Student: A phenylalanine on a target helix lies beneath this nanobody's CDR1 and CDR3 loops. The target is a YgjP-like metallopeptidase domain-containing protein.

Target sequence: MEAQKQIKVNGQTINYTLKTSKKANRLRLTISLKEGLIATKPERMSQNIVEGFILKKANWVIRKLDQLNGDKIKTNFFQGASKSYKVNKQMAEKFIQERVLALNKNYGFTFQRVCVKNQKTRWGSCSKKGNLNFNYKILFLPQELSDYIVVHELCHLKELNHSKKFWKLVAQSTPDHLKRRKILKGLSQKS

Starting nanobody: QVQLVESGGGSVQPGGSLRLSCVVSGYTYSITKMGWFRQVPGKGLEWVSGINTEGGSAYYADSVKGRFTISQDNAKNTVYLQMNSLKPEDTAMYYCAALAFDGSTGVFYVYWGKGTQVTVSS

In silico complex, binder last:
Amino acid sequence: MEAQKQIKVNGQTINYTLKTSKKANRLRLTISLKEGLIATKPERMSQNIVEGFILKKANWVIRKLDQLNGDKIKTNFFQGASKSYKVNKQMAEKFIQERVLALNKNYGFTFQRVCVKNQKTRWGSCSKKGNLNFNYKILFLPQELSDYIVVHELCHLKELNHSKKFWKLVAQSTPDHLKRRKILKGLSQKS
Amino acid sequence: QVQLVESGGGSVQPGGSLRLSCVVSGYTYSITKMGWFRQVPGKGLEWVSGINTEGGSAYYADSVKGRFTISQDNAKNTVYLQMNSLKPEDTAMYYCAALAFDGSTGVFYVYWGKGTQVTVSS
């Protein structure tokens, strides 16, 4: 049995998952990348006791959750540059241009240019004129995911629609594209 | 928590060479790229070089291409910047950066070192 709960720790509201286990004889706090703070309790233990223990371990909980979020930015001008489009645009342009050229060796398609954009909802697009547009944030992805995005937009130079022909083109270099697309689709829907 | 420690900065004459190192420790997310940025006091951050940690592809700003070489030693979690043919305009504080991705939450992270000073002067 699982439930989503909230608790205030050192002035912060923290979400946690409360799990009840028939086999547990002790309360366990774990912190995972996927679920955050998880409290697993025995059936007979009250939620109040669980929350008392979270508060007792407040420093550990806050430290581990901060590590997961990884949002450290220095307090001066330098911190304003963190994940910004402005700071990362040049690196993204060089990275994406290189990947487009390398991956296009498998296809030999003609394109007009590579554009790097700051978009909220899309990883990439291909215009009718042959402009390949990419979100600068693909810079942060593992290469297998960013390469799939590049291949996807390259294949739109030949097939505008997501037809069987389009997916055959994608599969020529990226046979596991369904797996990669599923991962990426989950990410874009969270924003 | 993730820590980046730069070393290898110093003073050198024009035409000289320096090798910067960046050691990464304590990370829990996939680091997808490492890079070097630099800052002259009173100016913004300028990207210098980057490397894809998977596969080792290297990228350079036009101002340093041909003079600087980025490389990595995955066994030591270390990224290097070999800087040759140094010019007075290369004088700056050099920062190592790690670009990371959390596949479970979809959050992007950038981790920064504290910097190492490079001074190129007669």

Tutor: That is target Phe140. Numbering runs sequentially along each chain, with no antibody scheme. All structures and binding outcomes here are computed predictions, not measurements.

Student: Is there any binding penalty from p.Thr32Glu in CDR1?

Tutor: Yes, a large predicted penalty. Binder Thr32 hydrogen-bonds to the backbone of target Phe140 and rests against Leu141 and Pro142. The variant has no reliable pose; a longer, charged side chain probably fits this nonpolar spot poorly.

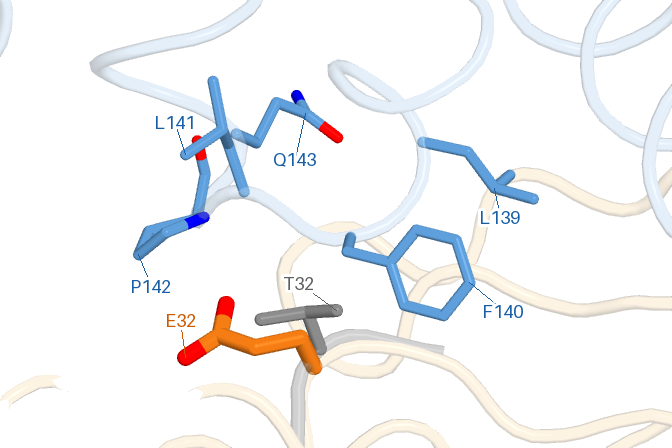
Substitution p.Thr32Glu on the earlier pose, with the old side chain gray, the new one orange, and target residues including Phe140 and Pro142 blue. The close-ups each come from a single predicted structure, whose polar contacts are dashed; the text goes by what most predictions agree on, which may be fewer bonds.

Student: Does p.Tyr59Arg in CDR2 weaken or strengthen binding?

Tutor: It greatly weakens predicted binding. The tyrosine lies against target Lys94, Phe95 and Glu98, hydrogen-bonding to the last. No dependable pose emerges with arginine, perhaps because it removes the ring and brings positive charge near that lysine.

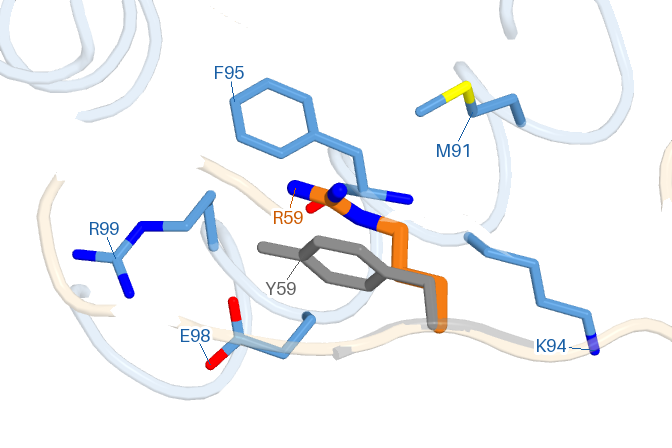
Substitution p.Tyr59Arg on the earlier pose, beside target Lys94, Phe95 and Glu98.

Student: Which way does binding move with p.Lys33Ile in CDR1 plus p.Tyr109Ala in CDR3?

Tutor: Sharply downward, in the prediction. The lysine contacts target Met91, Phe95 and Leu139, bonding to the Leu139 backbone, while the tyrosine touches target Gly70. Isoleucine's side chain cannot make that bond, but with paired substitutions and an uncertain pose, neither can be singled out.

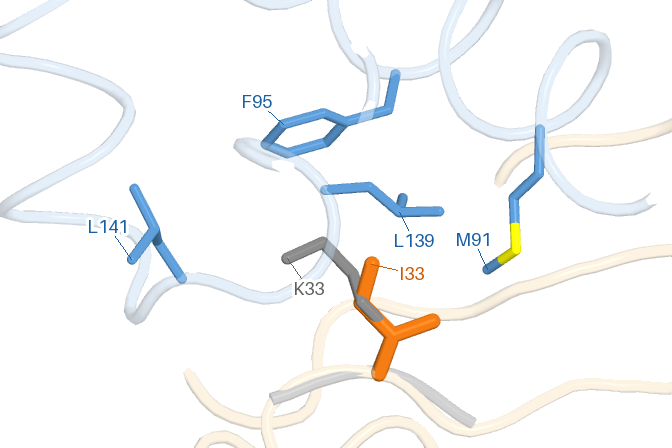
Substitution p.Lys33Ile on the earlier pose, near target Met91, Phe95 and Leu139.

Student: Is binding impaired by p.Gly103Tyr in CDR3?

Tutor: Not at all; predicted binding is enhanced, making this the best design so far. Glycine only grazes target Leu187, whereas tyrosine settles against target Pro142 in a shifted pose. Aromatic rings pair well with proline, which may explain the gain.

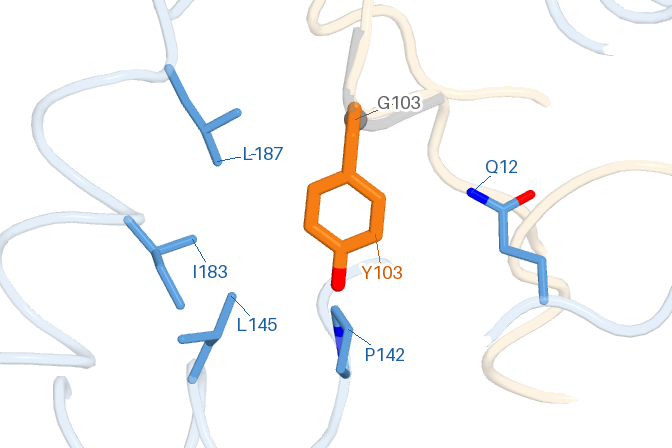
Substitution p.Gly103Tyr on the new pose, with target Pro142, Ile183 and Leu187.

Student: Does adding p.Lys33Arg give a stronger or weaker binder?

Tutor: Neither; it is expected to bind about equally, so lysine stays. Both residues bond to the backbones of target Leu139 and Leu141, which may be what matters. As the pose shifts, arginine gains a hydrogen bond to target Ser146 but leaves Met91.

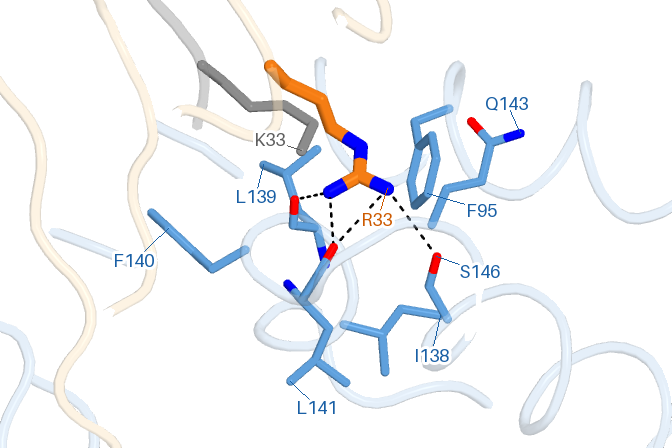
Substitution p.Lys33Arg among target Phe95, Leu139, Leu141 and Ser146.

Student: Would p.Tyr29Phe in CDR1 with p.Tyr111Glu in CDR3 leave binding unaffected?

Tutor: No, modelled binding drops steeply. In the best design so far, binder Tyr29 leans on target Asp66, and binder Tyr111 skims target Asn69 and Gly70. The pose moves and neither replacement holds a steady contact, though such modest losses hardly explain the drop.

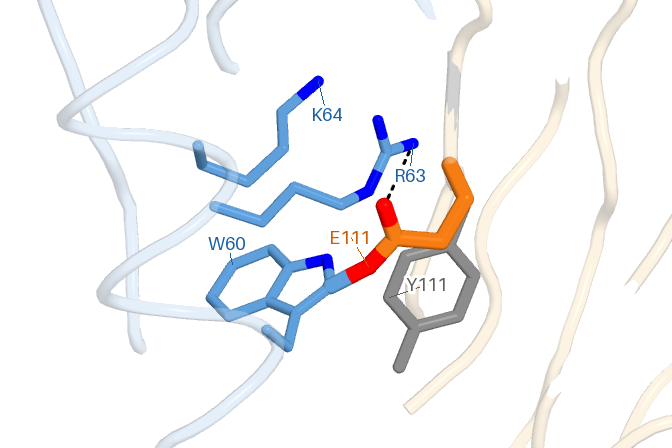
Substitution p.Tyr111Glu on the new pose, with target Trp60, Arg63 and Lys64.

Student: Any penalty from p.Leu99Asn with p.Tyr109Asn, both in CDR3?

Tutor: Yes, a heavy one is predicted, with no trustworthy pose. Binder Leu99 nestles among target Met91, Leu139 and Phe140, while the tyrosine makes only glancing contacts. A polar amide in that hydrophobic patch is a plausible cause, though it is not isolated.

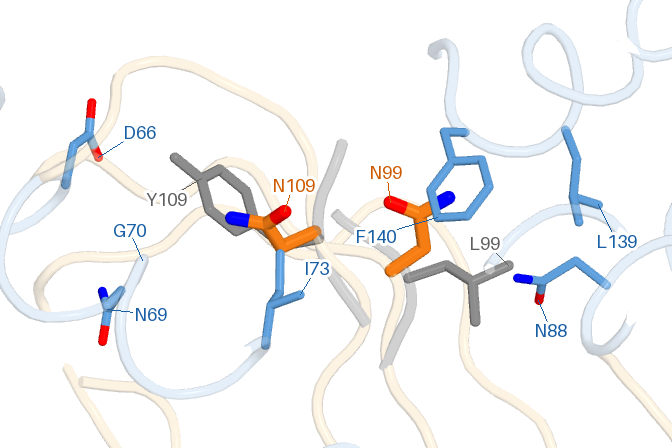
Substitutions p.Leu99Asn and p.Tyr109Asn on the earlier pose, near target Asn69, Leu139 and Phe140.

Student: Do p.Leu99Arg and p.Phe101Val in CDR3 strengthen or weaken binding?

Tutor: They weaken computed binding severely and leave the pose unresolved. Binder Phe101 covers target Leu141 and Leu187. Shrinking it could cost nonpolar contact, and arginine could bury a charge in the leucine's patch; either or both may be responsible.

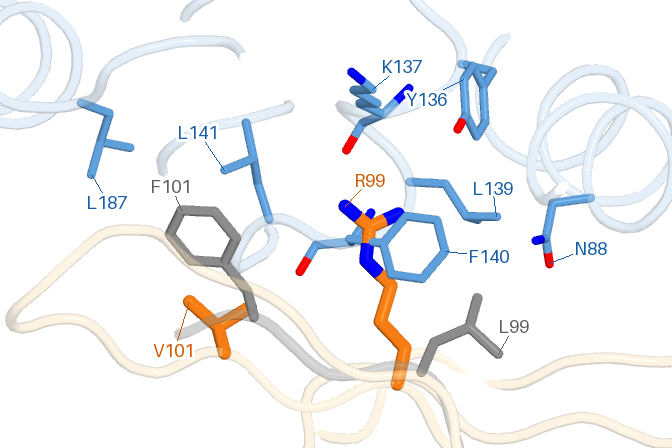
Substitutions p.Leu99Arg and p.Phe101Val on the earlier pose, with target Leu139, Phe140, Leu141 and Leu187.

Student: In which direction does p.Tyr109His alone take binding?

Tutor: Downward: predicted binding deteriorates. Tyrosine brushes target Asp66, Asn69 and Phe140; histidine just reaches target Lys83. The shifted pose gains some contacts but loses the bond from binder Thr32 to target Phe140, so the harm may be indirect.

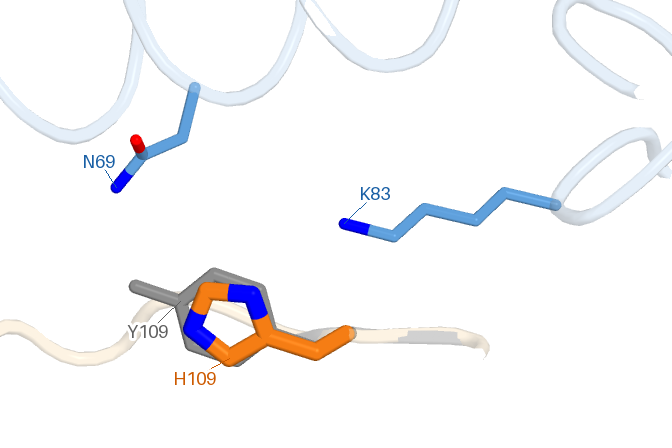
Substitution p.Tyr109His on the new pose, with target Asn69 and Lys83.

Student: Does p.Thr32Gln impair binding?

Tutor: Yes, badly, according to the prediction. Glutamine keeps contact with target Pro142 but loses Leu141 and Phe140, backbone bond included, and the pose shifts. Since glutamine is neutral, length may be the problem it shares with glutamate.

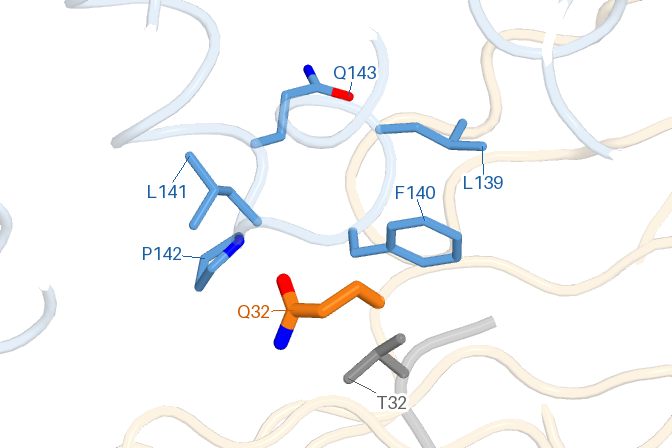
Substitution p.Thr32Gln beside target Phe140, Leu141 and Pro142.

Student: Is the variant with p.Asn52Thr in CDR2 and p.Phe108Leu in CDR3 stronger or weaker than the best design so far?

Tutor: A stronger predicted binder, so both substitutions carry forward. Threonine gives up asparagine's hydrogen bond to target Gln143. Leucine retains target Lys137 and Phe140 while trading Trp123 for Ile73, and in the adjusted pose binder Tyr59 regains its bond to target Glu98. Neither substitution can be credited alone.

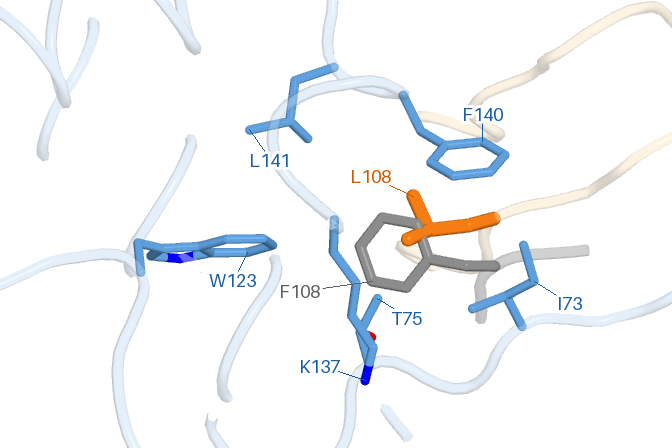
Substitution p.Phe108Leu among target Ile73, Trp123, Lys137 and Phe140.

Student: On this new background, is it true that p.Thr32Gln leaves binding unaffected?

Tutor: No, computed binding again falls a long way. The bond to target Phe140 disappears and only the Pro142 contact remains, suggesting the same local misfit.

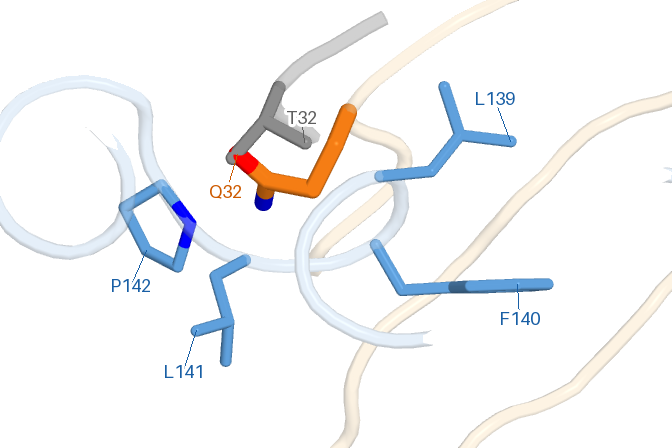
Substitution p.Thr32Gln with target Leu139, Phe140, Leu141 and Pro142.

Student: Does p.Thr32Arg carry a penalty?

Tutor: Yes, a large one is expected. The pose shifts, and arginine also keeps only target Pro142. Negative, neutral and positive replacements all fare poorly, and all are longer than threonine, which points to limited room.

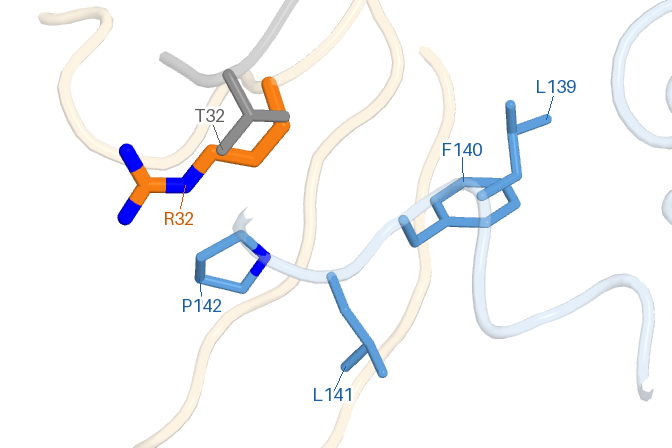
Substitution p.Thr32Arg near target Phe140, Leu141 and Pro142.

Student: Does p.Val110Glu in CDR3 weaken or strengthen binding?

Tutor: It strengthens modelled binding and joins the best design so far. Valine rests on target Phe140. In a shifted pose, glutamate hydrogen-bonds to target Ser84 and Asn88, while its backbone bonds to target Thr75 and the backbones of Lys74 and Asn76. This polar network probably outweighs the lost packing. Binder Tyr103 also gains a bond to target Glu144.

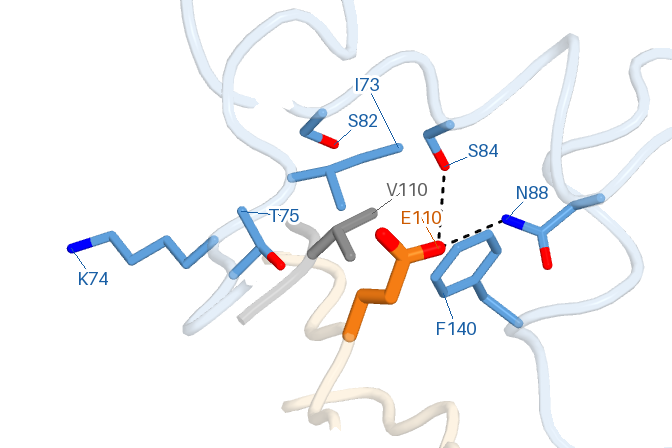
Substitution p.Val110Glu with target Lys74, Thr75, Ser84 and Asn88.

Student: Which way does binding go with p.Lys33Trp plus p.Phe101Ser?

Tutor: Far downward, as modelled. Tryptophan preserves lysine's contacts except the bond to target Leu141. Serine bonds to the target Phe140 backbone but gives up the ring's packing against Leu141, Pro142 and Leu145. The pose shifts, and binder Thr32 swaps its bond from target Phe140 to Leu139. Either substitution could drive the loss.

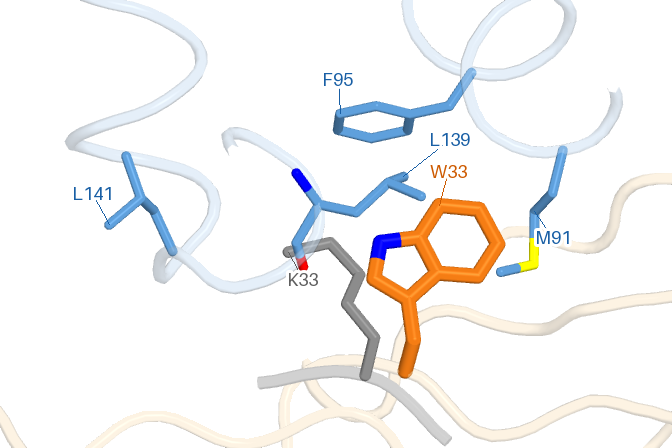
Substitution p.Lys33Trp beside target Met91, Phe95, Leu139 and Leu141.

Student: Which design comes out best overall?

Tutor: The one combining p.Gly103Tyr, p.Asn52Thr, p.Phe108Leu and p.Val110Glu, predicted to bind far better than the start.

Final sequence: QVQLVESGGGSVQPGGSLRLSCVVSGYTYSITKMGWFRQVPGKGLEWVSGITTEGGSAYYADSVKGRFTISQDNAKNTVYLQMNSLKPEDTAMYYCAALAFDYSTGVLYEYWGKGTQVTVSS

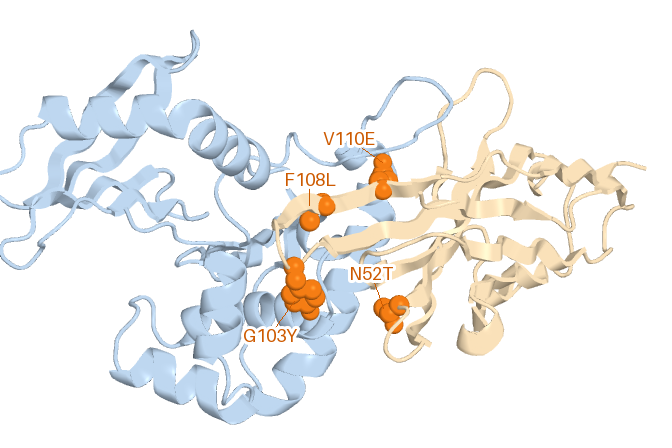
The final complex, with the target pale blue, the binder pale orange and the changed side chains as orange spheres.

Student: What does this target want from a binder?

Tutor: The predictions favor nonpolar cover over target Leu139 through Pro142, supplied by binder Leu99, Phe101, Tyr103 and Leu108. They also favor hydrogen bonds to that stretch's backbone, from a compact threonine at binder position 32 and lysine or arginine at 33. At binder 110, glutamate is preferred to valine, engaging target Ser84, Asn88 and the loop around Lys74.

Binder Tyr59 offers a ring and hydroxyl to the helix bearing target Phe95 and Glu98. Framework residues add contacts, including binder Trp47, Trp112 and a salt bridge from Asp62 to target Lys94, though no variant probes them.

The predictions argue against long side chains at binder 32, arginine at 59 and histidine at 109. Less certainly, since those substitutions come in pairs, they also discourage polar residues at binder 99 and small ones at 101.